Designing a nanobody against an AraC effector-binding domain

A leucine on one of the target's helices, with a glutamine and a tyrosine on neighbouring turns, sits at the centre of this site. Beside that helix lie strands and loops carrying charged side chains. The target is an AraC effector-binding domain-containing protein from Pseudomonadota, possibly one domain of a longer chain, and the binder is a 121-residue nanobody.

Target sequence: MHISTVTLPEMKLAGLPLAGPLSDLEADMPDIWSTFLERESELGETNGLRYGVSLQDKHGVRIECIAAEVQDLNSLPPGMIGIRIPERRYAMLTHRGPVTRVQATYLTGYAAIEQLGMVQDEEGWRIERYDRRYTPALHDGNRPDNAYDILIPLL

Starting nanobody: EVQLVESGGGLVQPGGSLRLSCAASGRTDSILLMGWFRQAPGKGRELVASILTSRDETYYPDSVEGRFTISRDNAKRMVYLQMNSLRAEDTAVYYCAALKSPNWFARKMYWGQGTQVTVSS

Here is the predicted structure of the unmutated complex.
């Protein structure tokens, strides 16, 4: 597995939040992605990247946000939230193949992070970054040519 | 917190079979994935099988697909690796691994001590 270290600048993201236990989020995720894609134009021009951001998973409550990058957070469409992610280093993994096979990408990625002596930032947010290679609700998750990035925050 | 103990390694001839076992103990309720890695001398650890704990979905790389099978017994907190049609290149230390999320932001790997598998004629 190829793993790289990248530094991303500050990002301003706007999108639809989900909160609840994992099972509720898994059940609701397809509809939220569809809704976000339908409403993405309300954010104006975006850069074509879409994000899943893991904001919290404590005490059995998960908070995630399906979002796109925006120029500012001053005026958001109804029901959307804004989040600011500071400049930060990440370990970047790329999942390739059917999305049902992502378990191998996560397992080998976390193993590589540890073996290379990288130190996770336990207070940073994990990010999944989607583009034309694969976006939920736009593309068939079973395609062998799917790809998307997983960004794990580092100290 | 989570402890993993492997067993079942040993010496076997090419074409033979071995079954590795991994006993999990401690706080196992937030384990997301379990798997087997192997490490040959002078090489990094490579994943050879994984299983998603929520629905027993498995993965194998091409090098072992069709020869290795991972399975799980949740009631006994056991994960198994059945290795068939073994080859000299399968010689390695095999590690049981678990990916746990005690904090969703930071997932953590847990490892067993490893068990040696030697395939030689």
């Amino acid at each position: 597995m190829h793993i790289s270290t990248v530094t991303l600048p500050e990002m301003k993201l706007a999108g639809l939040p989900l909160a609840g236990p994992l099972s509720d989020l898994e059940a609701d995720m397809p509809d939220i992605w569809s809704t976000f894609l339908e409403r993405e134009s309300e954010l104006g021009e975006t850069n074509g990247l879409r994000y899943g951001v893991s904001l919290q998973d404590k005490h059995g409550v998960r908070i995630e946000c399906i979002a796109a990058e925006v120029q500012d957070l001053n005026s958001l469409p109804p029901g959307m939230i804004g989040i600011r992610i500071p400049e930060r280093r990440y370990a970047m993994l790329t999942h390739r193949g059917p999305v049902t096979r992502v378990q191998a990408t996560y397992l080998t990625g976390y193993a590589a992070i540890e073996q290379l002596g990288m130190v996770q930032d336990e207070e940073g947010w994990r990010i999944e970054r989607y583009d034309r290679r694969y976006t939920p609700a736009l593309h068939d998750g079973n395609r062998p040519d799917n790809a998307y990035d997983i960004l794990i925050p580092l100290l | 917190e989570v402890q993993l103990v492997e067993s079942g390694g040993g010496l076997v001839q090419p074409g033979g079979s071995l079954r590795l076992s991994c006993a999990a103990s401690g706080r196992t309720d937030s384990i997301l994935l379990m798997g087997w890695f192997r490490q040959a001398p002078g090489k990094g650890r490579e994943l050879v099988a994984s299983i998603l704990t929520s629905r027993d979905e498995t993965y194998y790389p091409d090098s072992v697909e069709g020869r290795f099978t991972i399975s799980r017994d949740n009631a006994k907190r056991m994960v198994y690796l059945q290795m068939n049609s073994l080859r000299a290149e399968d010689t390695a230390v095999y590690y049981c691994a678990a990916l746990k999320s005690p904090n969703w932001f930071a997932r953590k790997m847990y490892w067993g001590q490893g068990t040696q598998v030697t395939v030689s004629s």

All the structures and changes in binding described here come from computation, not measurement. Residues are numbered sequentially along each chain, without an antibody numbering scheme. Every replacement is in the binder, and each round is compared with the baseline, the best design up to that point.

1. What does L33N/T58I/R107Q do to the starting design? L33 in CDR1 packs against target Q103 and L107, and T58 in CDR2 grazes target Q103. R107 in CDR3 rests on target Y110, hydrogen bonds through its backbone to target Q120, and lies near the like-charged target R126. Prediction: The trio is tolerated, and the baseline stays. N33 hydrogen bonds to the backbone of target Q103, I58 has no steady contact, and Q107 keeps both arginine contacts without the charge. Binder S50 and E57 lose their hydrogen bonds to target Q103, so gains and losses may cancel.

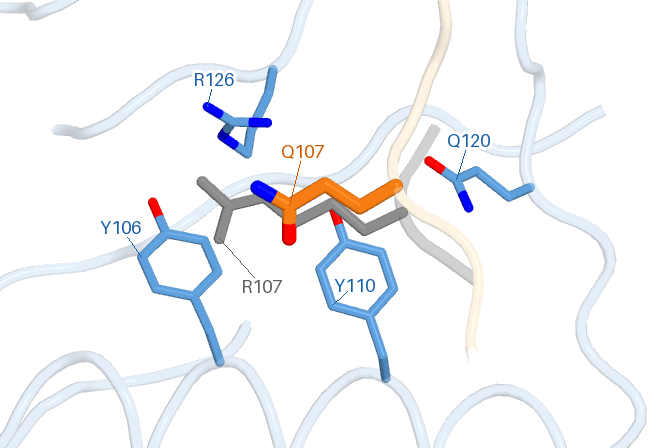
R107Q beside target Y106, Y110, Q120 and R126, with the old side chain gray, the new one orange and target residues blue. Each close-up shows one of several predicted models, with close polar atoms joined by dashes; the text follows the consensus of the predictions, so the two can differ.

2. How does W104S fare? This CDR3 tryptophan lies against target D57 and R62. Prediction: The variant is expected to be a stronger binder and becomes the baseline. S104 packs against target E122, binder F105 and A106 gain contacts, and binder R107 forms a salt bridge with target D57. Removing the bulky ring probably lets the loop resettle and opens the aspartate to a charged partner.

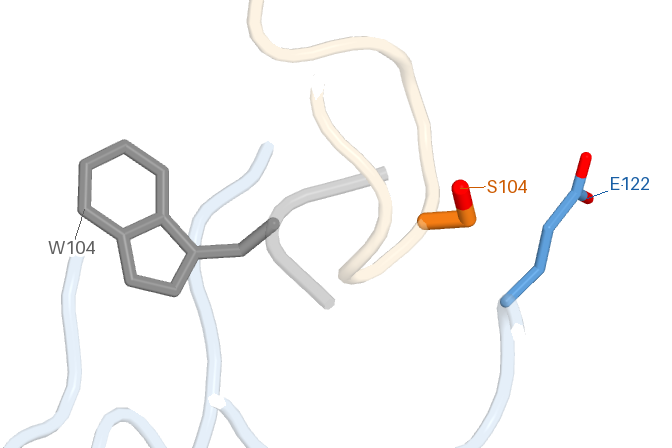
W104S near target E122, with the old binder laid onto the new pose.

3. What happens with Y59F? In CDR2, Y59 packs against target R101 and A104. Prediction: The design ranks about the same, so tyrosine stays. F59 keeps both contacts and also touches target Q103. The ring seems to do the work, with little help from the hydroxyl.

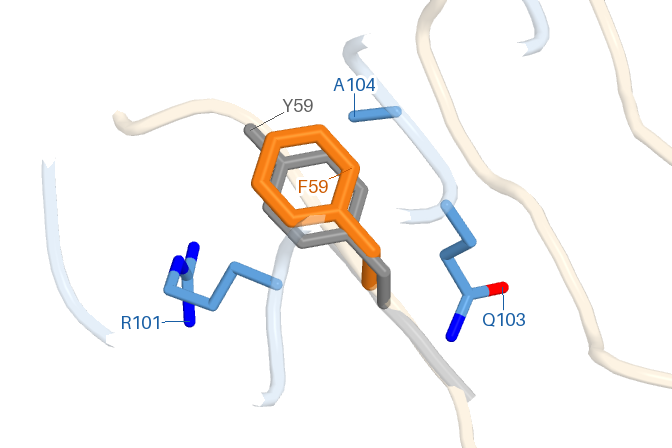
Y59F with target R101, Q103 and A104.

4. What comes of L33I/L99Y/S104P? L33 sits on target Q103 and L107, while in CDR3 L99 meets target Y110 and S104 meets target E122. Prediction: This combination ranks far worse and is dropped. I33 keeps the same partners, Y99 adds target L107, and P104 shifts to target K58 and a backbone hydrogen bond with target D57. Binder A106 leaves target Q120. Crowding at the helix or a stiffened loop could be responsible, but the three effects cannot be separated.

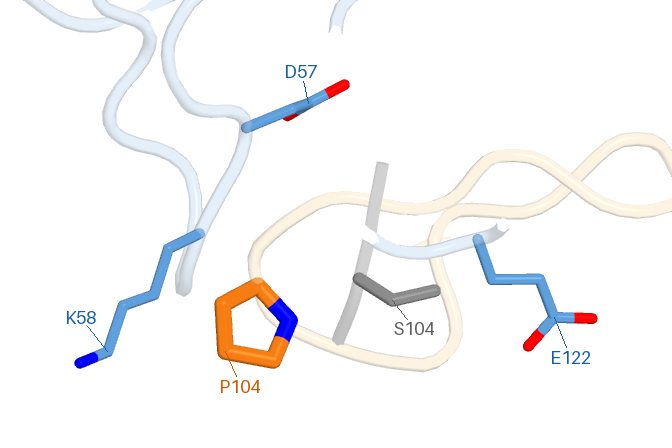
S104P with target D57, K58 and E122.

5. How does the single replacement L99M compare? The leucine's partner is target Y110. Prediction: It is expected to give a weaker binder, and leucine is retained. M99 reaches target L107 as well as Y110, but binder S50 and E57 lose their hydrogen bonds to target Q103, and binder F105 trades target E122 for S54. Leucine's shape may seat the nanobody better, even though methionine touches more of the helix.

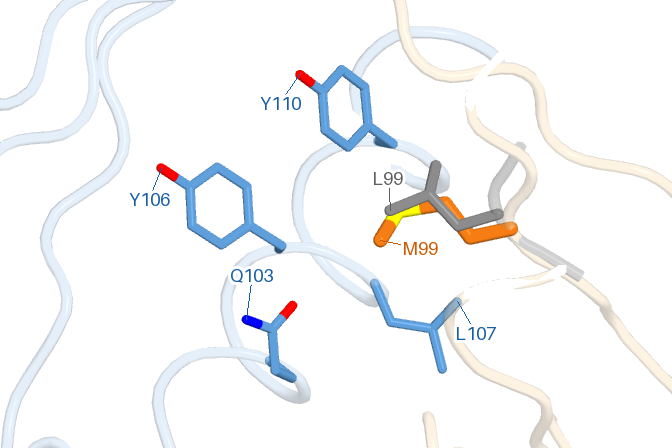
L99M with target Q103, Y106, L107 and Y110.

6. Where does L33I/R55M/L99V lead? L33 covers target Q103 and L107, R55 in CDR2 forms a salt bridge with target E26, and L99 packs against target Y110. Prediction: The variant is predicted to bind much more weakly and is set aside. I33 and V99 still touch the helix, but M55 only brushes target E26, and binder F105 loses target E122 and E123. The missing salt bridge is one plausible cause, and the two side chains that now branch close to the backbone are another.

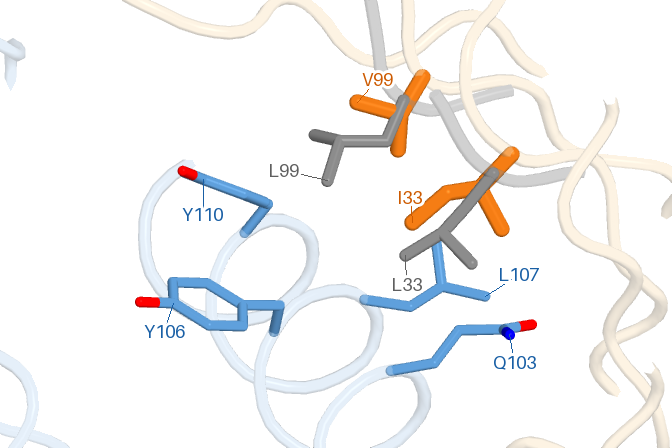
L33I and L99V with target Q103, Y106, L107 and Y110.

7. What is the effect of M109Y? This CDR3 methionine lies across target L107, Y110 and A111. Prediction: The replacement is severely damaging in silico and is not kept. The complex cannot be modelled with confidence, so no new contacts can be described. A flexible methionine may fit this hydrophobic patch where a broad, rigid ring cannot.

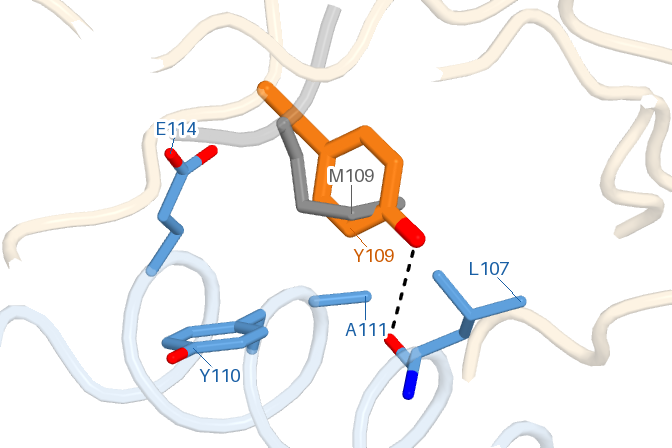
M109Y with target L107, Y110, A111 and E114.

8. How does S101R play out? In CDR3, S101 hydrogen bonds to the backbone of target D57. Prediction: Arginine underperforms in silico, so serine remains. R101 of the binder forms a salt bridge with target D57, but gives up the hydrogen bond to its backbone and approaches the positive target R62. Repulsion and extra bulk may outweigh the new charge pair.

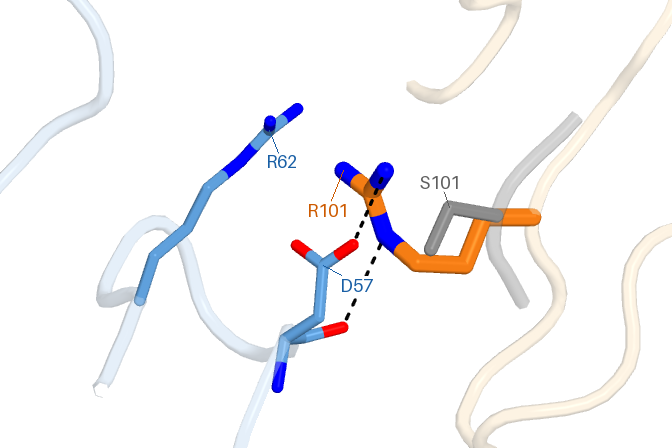
S101R with target D57 and R62.

9. What follows from E57S? The binder's E57, in CDR2, uses its backbone to hydrogen bond to target Q103. Prediction: The replacement is predicted to be tolerated, leaving the baseline as it is. S57 makes the same bond, and a few contacts appear elsewhere, including a salt bridge from binder K108 to target E122. A bond made by the main chain probably depends little on the side chain.

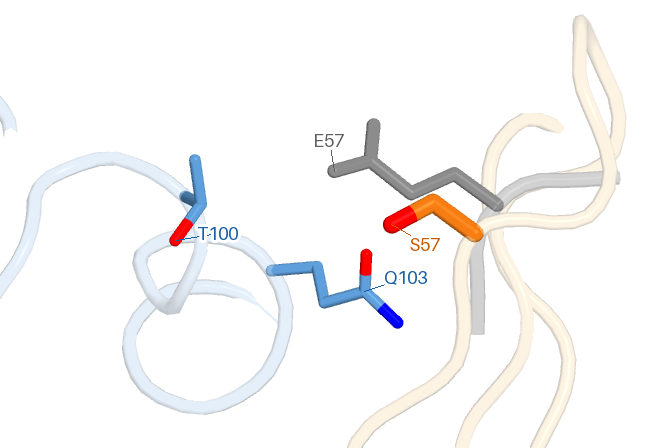
E57S with target T100 and Q103.

10. What about L99V/S101R/S104E? L99 touches target Y110, S101 bonds to the backbone of target D57, and S104 rests against target E122. Prediction: The design is expected to be a much weaker binder and is discarded. V99 stays on target Y110, the new arginine pairs with target D57 near target R62, and E104 forms a salt bridge with target K58. Binder S50 and E57 lose their bonds to target Q103. S101R ranks worse on its own and probably contributes, but the shares of the other two are unknown.

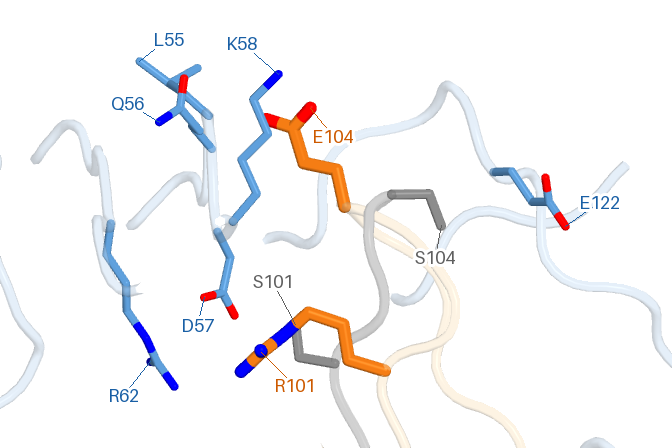
S104E and S101R with target L55, Q56, D57, K58, R62 and E122.

11. What does P102I change? This CDR3 proline makes only glancing contact with target D57 and K58. Prediction: The replacement is predicted to be advantageous and joins W104S in the baseline. I102 packs against target E122, binder N103 hydrogen bonds to that residue's backbone, and binder S104 leaves it for a backbone-to-backbone bond with target D57. Binder F105 sheds some contacts. Removing proline's constraint probably helps the loop engage both target residues.

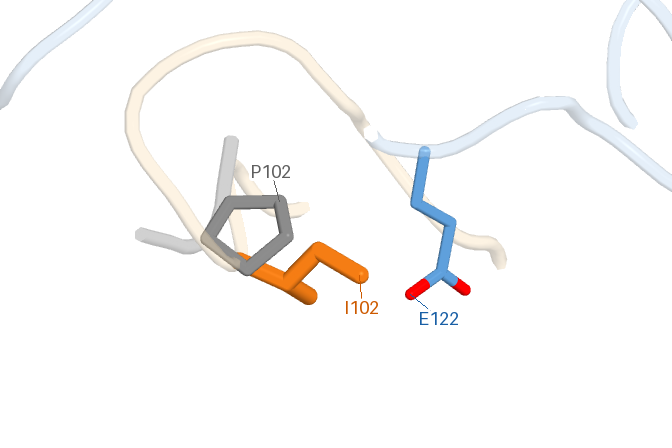
P102I with target E122.

12. How does A106N compare with that baseline? A106 in CDR3 packs against target E122. Prediction: It ranks worse, and alanine stays. N106 keeps the contact and adds a hydrogen bond to the backbone of target D121, but binder N103 loses its bond to the backbone of target E122. The larger, polar side chain may disturb its neighbours' fit.

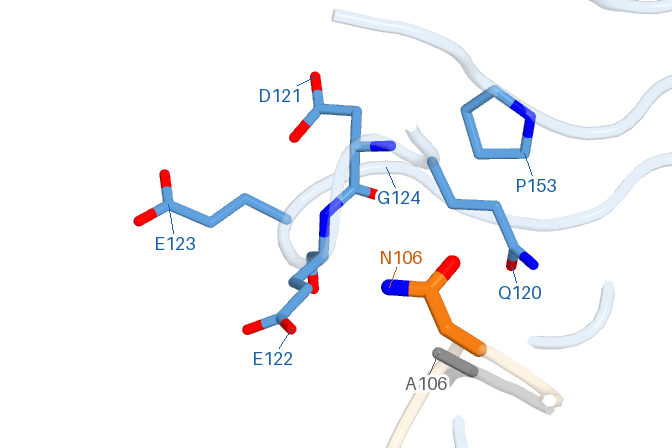
A106N with target Q120, D121, E122, E123, G124 and P153.

13. What results from T58L? T58 in CDR2 scarcely reaches target Q103. Prediction: Binding is expected to be about the same, and threonine is kept. L58 is just as peripheral, which probably explains the indifference despite a few shifted contacts elsewhere.

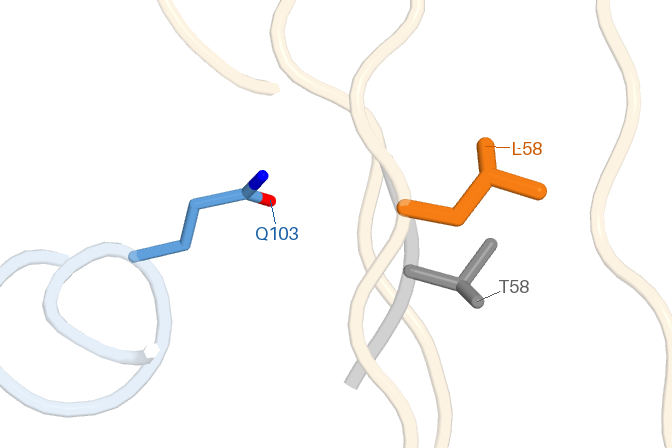
T58L with target Q103.

14. What does G35A bring? This CDR1 glycine has no lasting contact with the target. Prediction: The variant ranks level with the baseline and is not adopted. The new methyl group packs against target L107, while binder F37 loses target T108 and binder M109 loses target A111. Packing seems to be redistributed along the helix without a net gain.

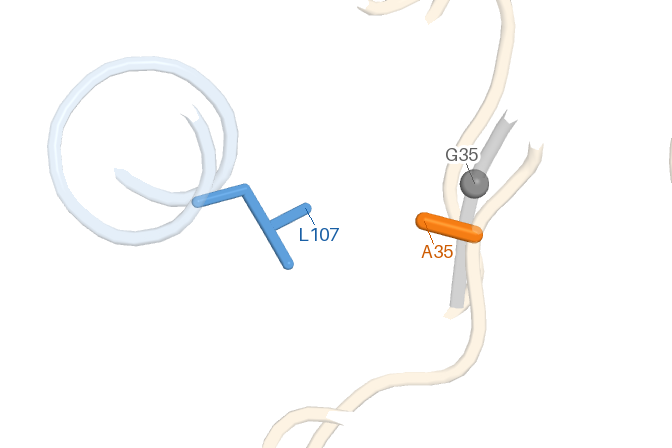
G35A with target L107.

15. How does R107S turn out? R107 now forms a salt bridge with target D57, rests on target Y110 and bonds through its backbone to target Q120, although the positive target R62 and R126 are close. Prediction: The variant is predicted to bind more weakly, so arginine stays. S107 keeps the contacts with target Y110 and Q120 but loses the salt bridge, which is apparently worth more than the relief from repulsion. Glutamine is tolerated in round 1, but with two other replacements and in a design that lacks this bridge.

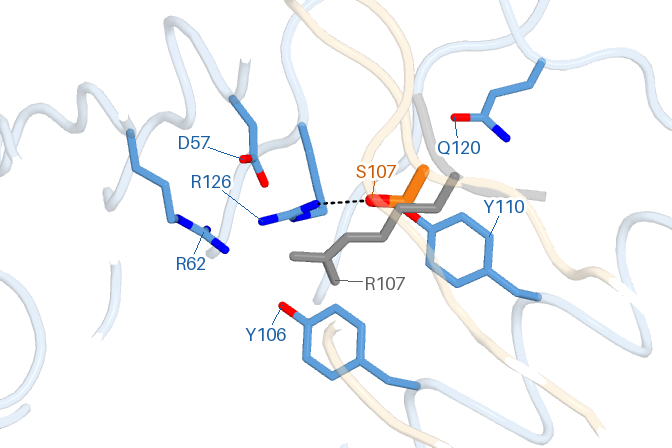
R107S with target D57, R62, Y106, Y110, Q120 and R126.

16. What happens with K108W? K108 in CDR3 forms a salt bridge with target E122. Prediction: Tryptophan underperforms in silico and is rejected. W108 only skims target Q120 and E122, and binder N103 and S104 lose their hydrogen bonds to the target backbone. The ring seems to offer too little packing to replace the charge pair.

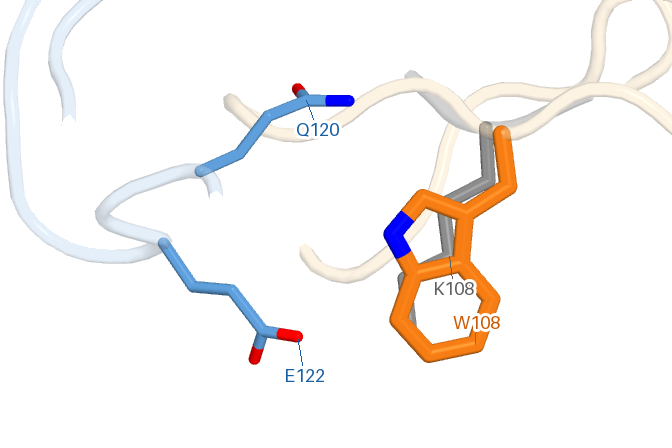
K108W with target Q120 and E122.

17. What comes of L52T/I102F/K108R? L52 in CDR2 grazes target Q103, I102 packs against target E122, and K108 pairs with that same glutamate. Prediction: The combination outperforms the baseline in silico and replaces it. T52 remains marginal, F102 packs against target E122, R108 preserves the salt bridge, and binder R107 adds packing against target D57. The ring or the arginine may fit the glutamate better, but the contacts change too little to explain the gain, and no single replacement can be credited.

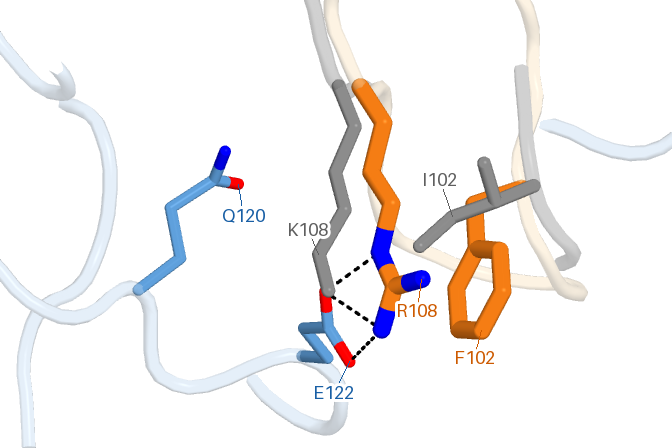
K108R and I102F with target Q120 and E122.

The best design overall is the one from round 17, which differs from the start by L52T/P102F/W104S/K108R. It ranks far better than the starting nanobody, and its interface is predicted with confidence.

Final nanobody: EVQLVESGGGLVQPGGSLRLSCAASGRTDSILLMGWFRQAPGKGRELVASITTSRDETYYPDSVEGRFTISRDNAKRMVYLQMNSLRAEDTAVYYCAALKSFNSFARRMYWGQGTQVTVSS

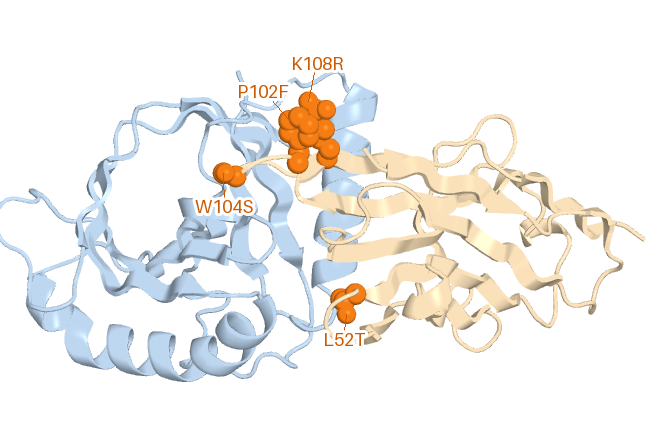
The whole final complex, with the target pale blue, the binder pale orange and the side chains that differ from the start as orange spheres.

What does this target want from a binder? On the helix bearing target L107 and Y110, the predictions favor the existing hydrophobic cover from binder L33, F37, L47, L99 and M109, with leucine preferred to methionine at 99 and methionine strongly preferred to tyrosine at 109. Binder Y59, where phenylalanine also serves, and W111 flank this patch. CDR2 supplies hydrogen bonds to target Q103 and a salt bridge from R55 to target E26, although R55 is never tested alone. Binder positions 57 and 58 appear forgiving.

Around target D57 and E122, the predictions favor a CDR3 with serine at 101 and 104, a hydrophobic residue in place of proline at 102, and a small alanine at 106. Binder N103 bonds to the backbone of target E122, and binder F105 packs against target L55 and W125. Arginine at 107 pairs with target D57, and lysine or arginine at 108 pairs with target E122. The predictions argue against giving up those charges, against tryptophan at 104 or 108, and against an arginine at 101 near target R62. They also caution against judging a replacement by one new contact, since the rest of the interface often shifts with it.